# Shaping a minibinder against a helical site on a Helicobacter protein

An arginine stands out on this target, flanking a largely hydrophobic patch and sitting one helical turn from a glutamate. The protein comes from Helicobacter, is annotated only as "Genome", and may be represented here by a single domain. The binder is a 68-residue helical miniprotein. All structures and binding effects below are inferred by computation, and none has been observed experimentally.

Target sequence: MPPVFKLDRSYMEFSAILEDGTQQNFRFYDLSDFQSKRLFELSANQGLQGASARMQLEYETIESNLICLNEDAQKAQEYKQEFLNIMQENGKTMDFVSFVQEELAALRAQKKPNLKRS

Starting binder: SFEERKAKAYRKIAELRKEAKGPLADYVDILEESVDEATPEQIGQVLFDLAFFRLFLDKELAKAEEAQ

Predicted complex (target, then binder):
């Protein structure tokens, strides 16, 4: 049997209550190496002068890495866009980034049990 | 308030400096300069950049650990 090359990318899952009161489940994938390089290079080269372009890339990255887990593909897309709209309208974008960062970090720590089970 | 947000930004910088080495520390210097110079209109973007850099730094540290 041929060896299996692992293509897995780290992610975390969470739930949110949307405007209609329903709870939907989402997944946020960790940054890809390509995304990390692009964001890092742009930040390093532009400082405050590049703020608008950098903010645009950061929002695009959030959108690219977020999926809604609803079984209906059309509803999944609608709920994803609703979450993003609510997040932005309520000024919660930074809080969301911090939330996913903390959850991804916690998941990484769980994969090293001798450091986190004490 | 602007003072609270700026103080939060400096706390995030201090946390990043504990773990950022080599070229990554140079980028933390750039981010701290942005905190230093940020106006009340700009500080939100700087905090957002810090959050994204934290996500990036965590990924880079995990990669380095895996390579050992």
């Amino acid at each position: 049997m041929p060896p299996v090359f692992k293509l897995d990318r780290s992610y975390m899952e969470f739930s949110a209550i949307l405007e209609d009161g329903t709870q939907q489940n989402f997944r946020f994938y960790d940054l890809s190496d390509f995304q990390s390089k692009r964001l890092f290079e742009l930040s390093a080269n532009q400082g405050l002068q590049g703020a608008s372009a950098r903010m645009q890339l950061e929002y695009e990255t959030i959108e690219s890495n977020l999926i809604c887990l609803n079984e209906d593909a059309q509803k999944a897309q609608e709920y994803k866009q609703e979450f993003l709209n609510i997040m932005q309208e309520n000024g919660k974008t930074m809080d969301f980034v911090s939330f996913v960062q903390e959850e991804l970090a916690a998941l990484r720590a769980q994969k090293k049990p001798n450091l986190k089970r004490s | 308030s602007f003072e609270e947000r700026k103080a939060k930004a400096y706390r995030k910088i201090a946390e990043l400096r504990k773990e950022a080495k080599g070229p990554l520390a140079d980028y933390v210097d750039i981010l701290e300069e942005s905190v230093d110079e940020a106006t009340p209109e700009q500080i939100g973007q700087v905090l957002f950049d810090l959050a994204f850099f934290r996500l990036f730094l965590d990924k880079e540290l995990a990669k380095a650990e895996e390579a050992q």

The binder's third helix supplies most of the interface, while its second lies along the target's Phe40, Ala44 and Leu48. Each variant is compared with its parent, the best design up to that point. Substitutions always refer to the binder.

## The third helix and its surroundings

F52L with R54L gives a large predicted loss. In the parent, the binder's Phe52 nestles among the target's Leu39, Glu58, Thr61, Ile62 and Val97, and its Arg54 lies against the target's Gln101. The variant cannot be placed reliably, so its contacts are unknown. Leucine may underfill the space the ring occupies, though either substitution could contribute.

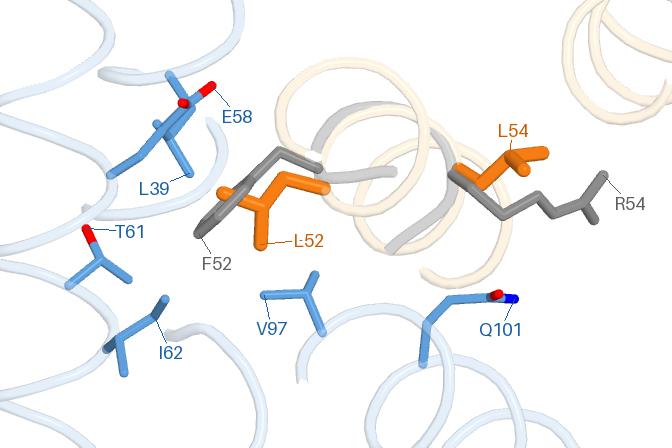
F52L and R54L near the target's Leu39, Ile62, Val97 and Gln101, with old side chains gray, new ones orange and target residues blue. Here and below, any dashes link polar atoms that lie close in one sampled model; the text follows the consensus of the predictions, so the two can differ.

With A51P and F53V, predicted affinity falls. The parent's Ala51 touches the target's Val97, and its Phe53 meets the target's Phe40. No dependable binding mode emerges. Proline lacks the backbone NH that a helix needs, and valine gives up an aromatic contact, so both are plausible causes.

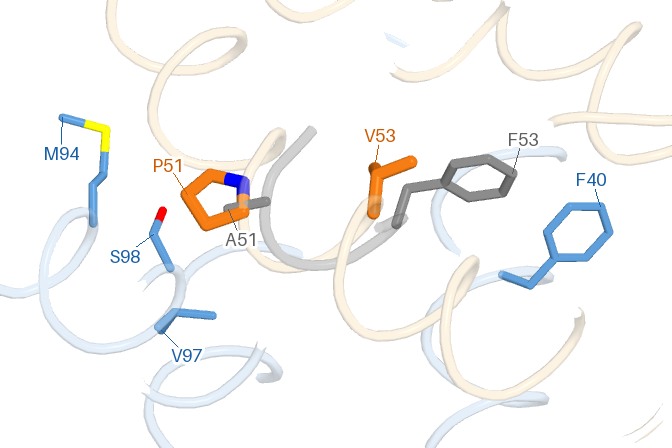
A51P and F53V beside the target's Phe40, Met94 and Val97.

Combining E37I and L55F brings a predicted loss. The binder's Glu37 only grazes the target's Leu48, whereas its Leu55 fits between the target's Leu31 and Gln101. Position 55 is the more engaged, but with the variant's placement uncertain, the ring cannot be singled out.

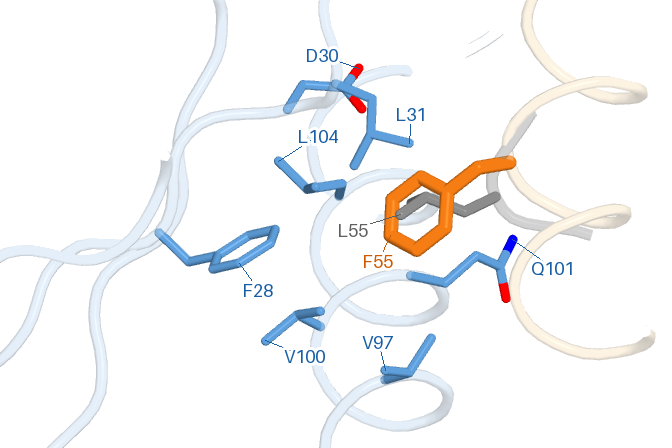
L55F among the target's Phe28, Leu31, Gln101 and Leu104.

A38V with K63E leaves predicted affinity essentially unchanged, and the parent stays. The binder's loop residue 38 goes from brushing the target's Leu48 to having no consistent partner. Glu63 replaces a salt bridge to the target's Asp33 with a like-charge approach, and the binder's Lys59 loses its hydrogen bond to the target's Leu31 backbone. Added packing by the binder's Ile30, Phe48 and Phe52 may compensate.

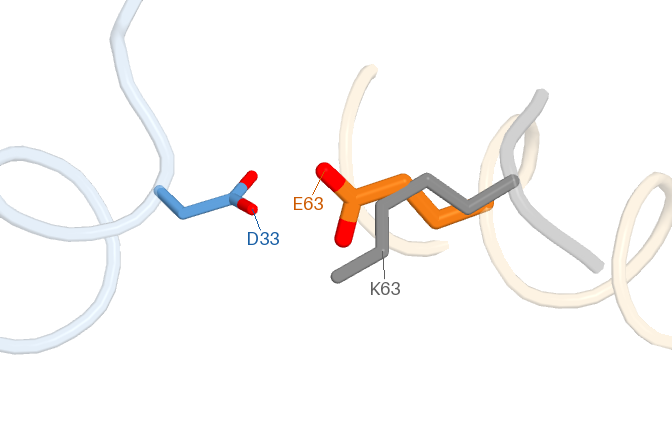
K63E next to the target's Asp33.

Predicted affinity falls for A51G with R54K, and the complex is too uncertain to interpret. Glycine removes the methyl group that meets the target's Val97 and makes the helix more flexible. Lysine keeps the charge but lacks the flat guanidinium of the arginine beside the target's Gln101. Their effects cannot be separated.

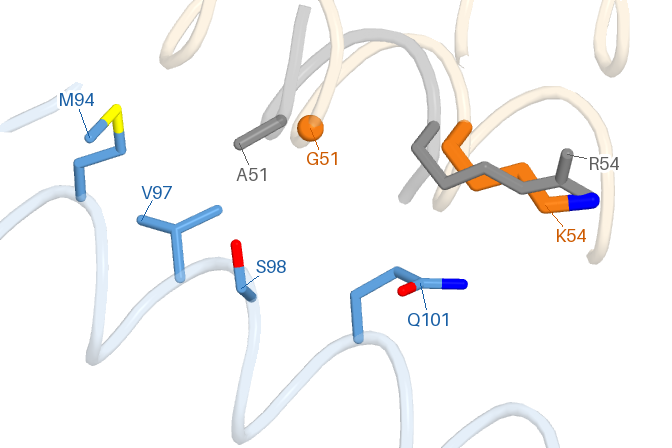
A51G and R54K facing the target's Met94, Val97 and Gln101.

Q42M and L55E together produce a large predicted loss. The parent's Gln42 rests against the target's Leu48, a reasonable neighbor for methionine. Glutamate at 55, however, would put a charge beside the target's Leu31 and near its Asp30. That seems the likelier problem, although there is no trustworthy model to check.

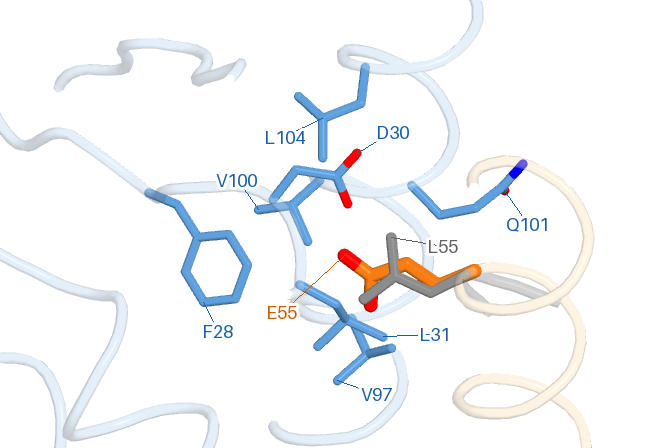
L55E, with the variant laid onto the parent's pose, near the target's Asp30, Leu31 and Gln101.

When F52L is paired with D58E, predicted affinity falls sharply. The binder's Asp58 hydrogen-bonds to the target's Gln101, and a longer side chain could upset that geometry. The variant finds no convincing placement. Since F52L now features in large losses with different partners, suspicion shifts toward removal of the ring.

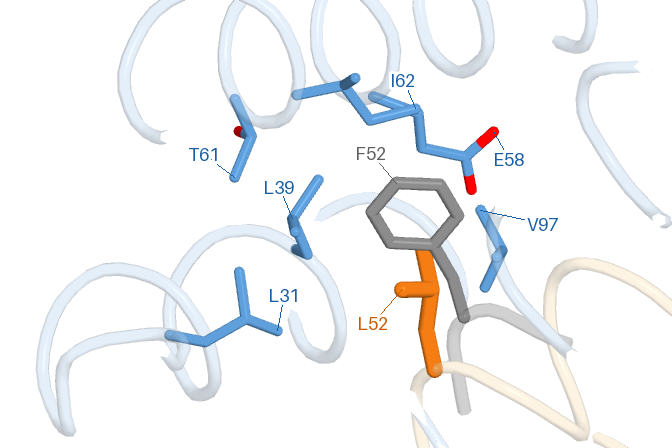
F52L surrounded by the target's Leu31, Leu39, Glu58, Thr61, Ile62 and Val97.

A51T with F53P yields a large predicted loss, again without an interpretable complex. Threonine adds bulk opposite the target's Val97. Proline removes the ring that meets the target's Phe40 and probably distorts the helix right beside the binder's Phe52, making it the stronger suspect.

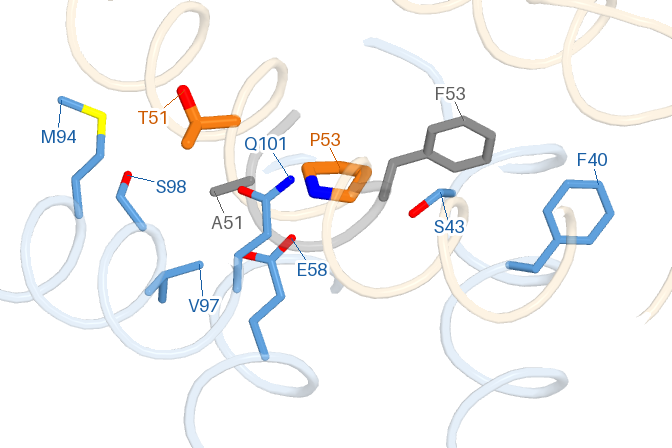
A51T and F53P near the target's Phe40, Met94 and Val97.

For L55V with F56L, the result is a predicted loss. The parent's Leu55 reaches the target's Leu31 and Gln101, while its Phe56 covers the target's Ser36 and Phe40. Shrinking both could leave this surface poorly filled, but the new arrangement is unresolved.

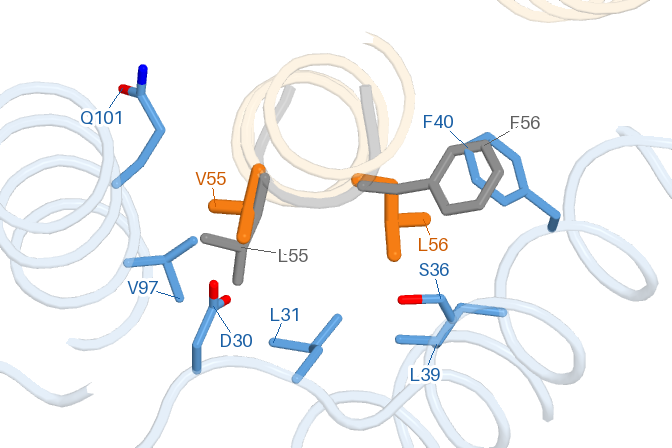
L55V and F56L opposite the target's Leu31, Ser36, Phe40 and Gln101.

## The polar rim and the second helix

D49N with K59H gives a predicted gain, and this variant becomes the parent. The binder's Asp49 forms a salt bridge with the target's Arg54 but also sits close to the target's Glu58. Asn49 hydrogen-bonds to both and touches the target's Ala51. A neutral amide can donate and accept hydrogen bonds, which appears to suit these opposite charges.

Farther along the binder, His59 gives up the lysine's salt bridge to the target's Asp33, keeps the bond to the target's Leu31 backbone and adds one to its Asp30. The binder's Tyr27 and Ile30 also pick up contacts, while its Ala51 leaves the target's Val97. The credit belongs to the pair.

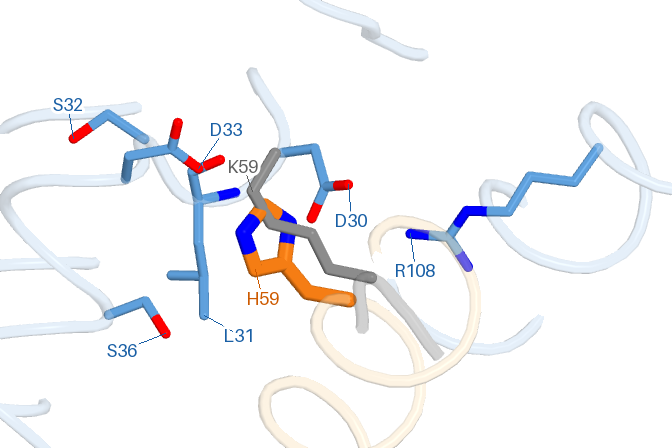
K59H beside the target's Asp30, Leu31, Ser32 and Asp33.

Y27D and N49Q cause a steep fall in predicted affinity. The binder's Tyr27 lies against the target's Ser43 and Arg54, whereas Asp27 makes only glancing contact with the target's Phe40 and Ala44. Gln49 still touches the target's Arg54 but loses the hydrogen bonds to it and to Glu58. The binder's Ser34 loses its bond to that arginine too. Both the missing ring and the longer amide probably matter.

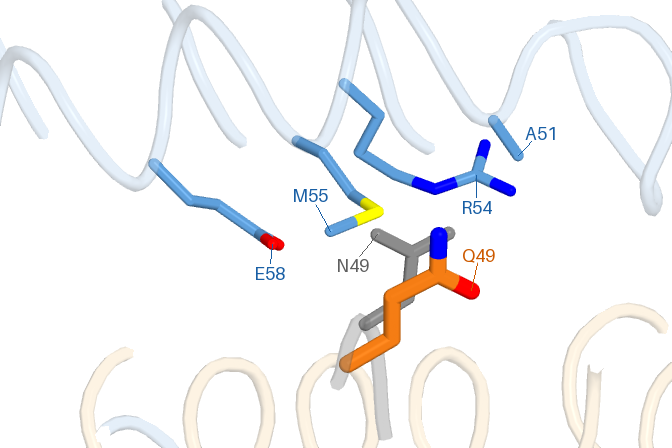
N49Q near the target's Ala51, Arg54, Met55 and Glu58.

Y27Q with F52H leads to a large predicted loss, and the binding mode becomes uncertain. Glutamine removes the ring beside the target's Ser43 and Arg54. Histidine keeps a ring at 52, but a smaller, polar one that presumably suits the target's Leu31, Leu39, Ile62 and Val97 poorly.

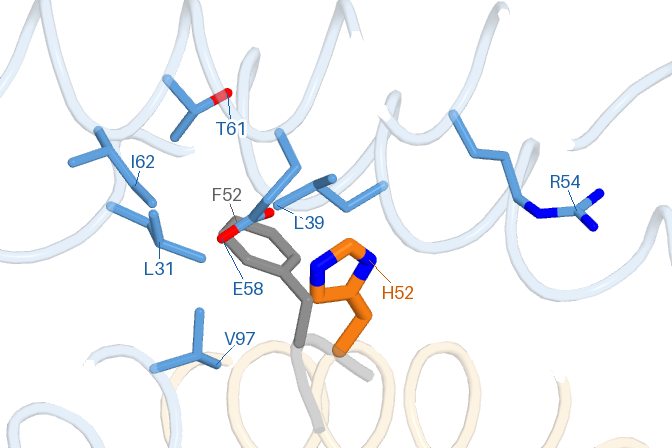
F52H among the target's Leu31, Leu39, Glu58, Ile62 and Val97.

Predicted affinity drops with I30H and E65M. The binder's Ile30 contacts the target's Ser43 and Gln46, and histidine retains only Gln46. Met65 forfeits the glutamate's salt bridge to the target's Lys112. The binder's Tyr27 gains a hydrogen bond to the target's Arg54, but the bonds from its Ser34 to that arginine and from its Asn49 to the target's Glu58 disappear. Some of the cost may therefore be indirect.

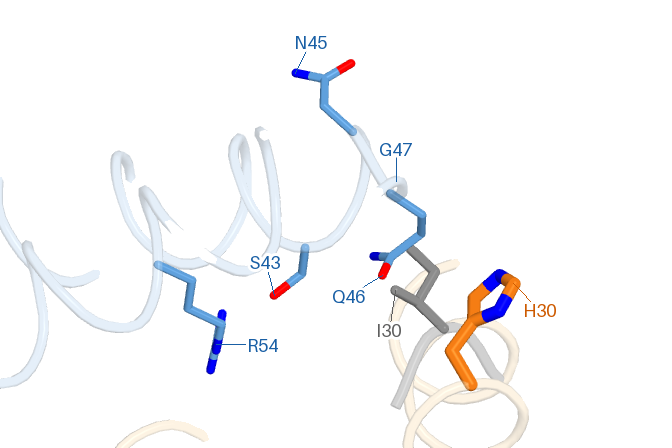
I30H alongside the target's Ser43, Gln46 and Arg54.

## The flanks of the hydrophobic patch

With Q45M and A51T, predicted affinity rises, and both are carried forward. The binder's Gln45 touches the target's Met55, and Met45 extends that contact to the target's Ala51 and Ser52. The binder's Thr51 keeps the alanine's contact with the target's Met94 and also reaches Val97. His59 in the binder adds a bond to the target's Asp33, though Tyr27 and Ser34 lose touch with the target's Arg54.

Fuller nonpolar packing is a reasonable explanation, without either substitution being isolated. Threonine is evidently acceptable here, which strengthens the case against proline in the earlier A51T and F53P variant.

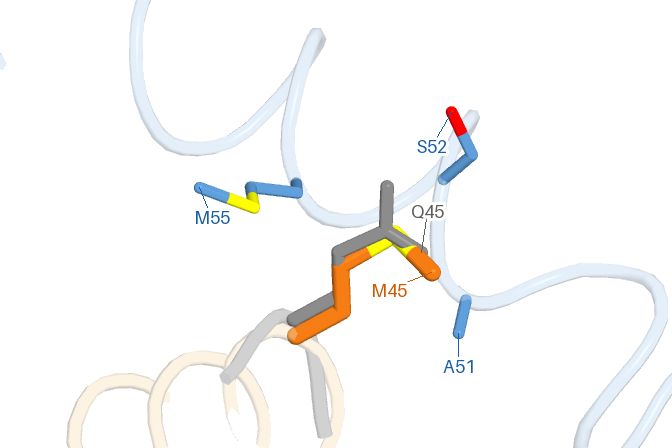
Q45M against the target's Ala51, Ser52 and Met55.

L55Y with F56V makes no appreciable difference to predicted affinity, so the parent is retained. Tyr55 keeps the leucine's partners on the target, adds Phe28, Val97 and Leu104, and hydrogen-bonds to Asp30 and the Leu31 backbone. Val56 keeps the target's Phe40 and meets Leu39, but lets go of Leu31 and Ser36. The binder's Phe52 and Arg54 also shed contacts. Gains at 55 may simply be offset by these losses.

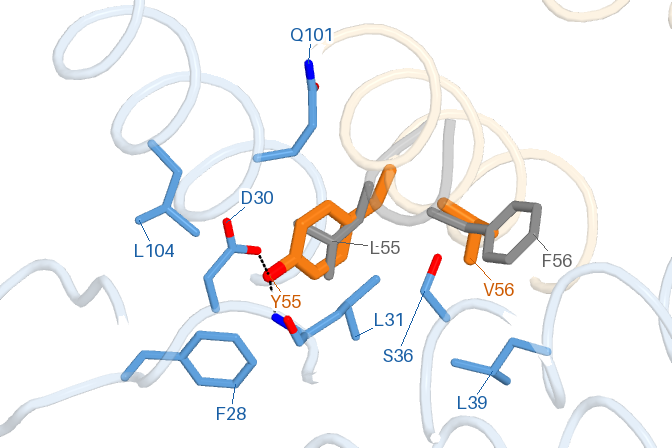
L55Y and F56V near the target's Phe28, Asp30, Leu31, Leu39 and Gln101.

L16S with Y27F brings a predicted gain, making this the new parent. Position 16, in the binder's first helix, has no lasting target contact before or after. Phe27 keeps the tyrosine's contacts with the target's Phe40 and Ser43 and adds Arg54. The binder's Leu47 now meets the target's Met94, and its Asn49 bonds to the target's Ala51 backbone. Removing the hydroxyl may let the ring settle better, though an indirect effect of Ser16 remains possible.

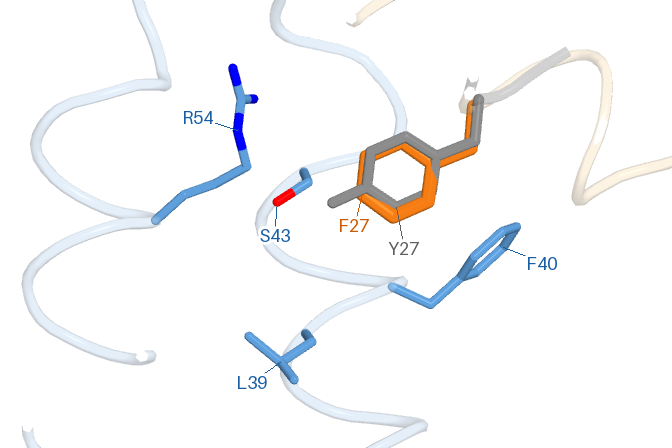
Y27F beside the target's Leu39, Phe40, Ser43 and Arg54.

## Around the target's Ser36 and Ala44

Predicted affinity falls steeply with F53S and E60F. Phe60 still touches the target's Ser36 but cannot make the glutamate's hydrogen bond. The binder also loses contacts from Pro23 to the target's Phe40, from Asn49 to its Ala51 backbone and from Phe56 to its Leu31. Neither Phe53 in this parent nor Ser53 engages the target consistently, so direct contacts do not explain any effect there. The ring may instead support the binder's own structure.

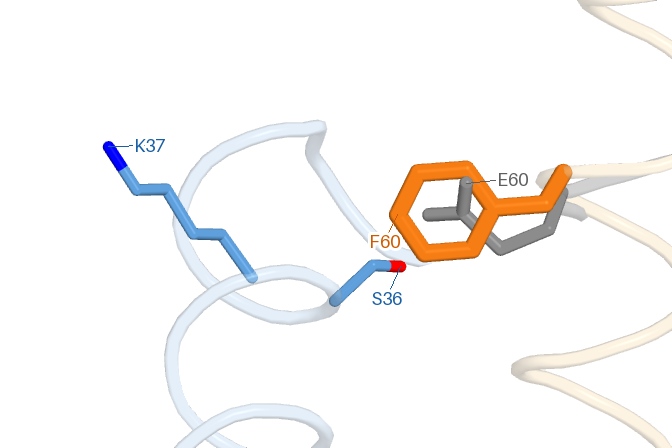
E60F next to the target's Ser36 and Lys37.

I30V with E60F results in a predicted loss. Val30 contacts the target's Gln46 where the isoleucine meets Ala44, and Phe60 only skims the target's Ser36. A new contact between the binder's Leu24 and the target's Phe40 apparently does not compensate. The missing Ser36 hydrogen bond is common to both E60F variants, and the milder loss here suggests that F53S carries a cost of its own.

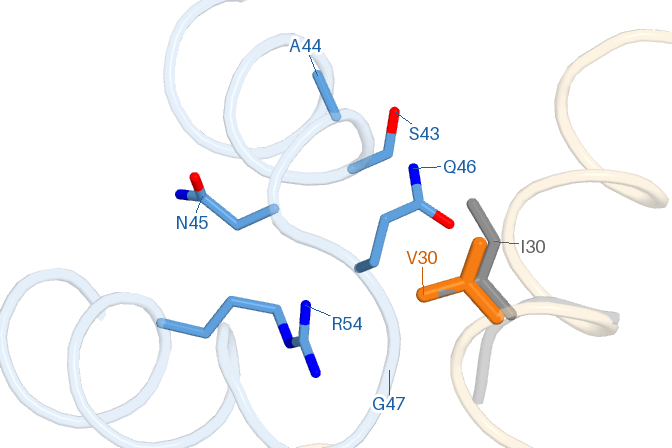
I30V near the target's Ser43, Ala44, Gln46 and Gly47.

## The complete interface

The best design carries L16S, Y27F, Q45M, D49N, A51T and K59H. It shows a large predicted gain over the starting binder, and its interface is modelled with confidence.

Final binder: SFEERKAKAYRKIAESRKEAKGPLADFVDILEESVDEATPEQIGMVLFNLTFFRLFLDHELAKAEEAQ

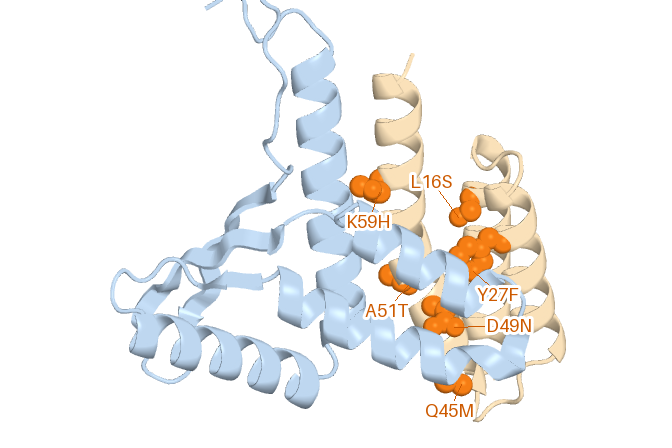
The final complex, with the target pale blue, the binder pale orange and side chains that differ from the start as orange spheres.

The predictions favor a helix presenting a hydrophobic core. The binder's Phe52 sits among the target's Leu31, Leu39, Ile62 and Val97, with Phe48, which is never varied, alongside at the target's Tyr59 and Met94. Leu55 and Phe56 continue this surface toward the target's Leu31 and Phe40, although tyrosine and valine together serve about as well. Around the core, the favored binder has methionine at 45, threonine at 51, phenylalanine at 27 and isoleucine at 30.

At the rim, well-placed hydrogen bonds appear to be worth more than charge alone. The binder's Asn49 spans the target's Arg54 and Glu58, its His59 engages the target's Asp30, Asp33 and Leu31 backbone, and its Glu60 bonds to the target's Ser36.

The predictions argue against leucine or histidine at binder position 52, proline within the third helix, an acid at 55, loss of the ring at 27 or 53, a longer amide at 49 and phenylalanine at 60. Every substitution is tested as part of a pair, so these preferences are inferences, firmest where the same position recurs with different partners.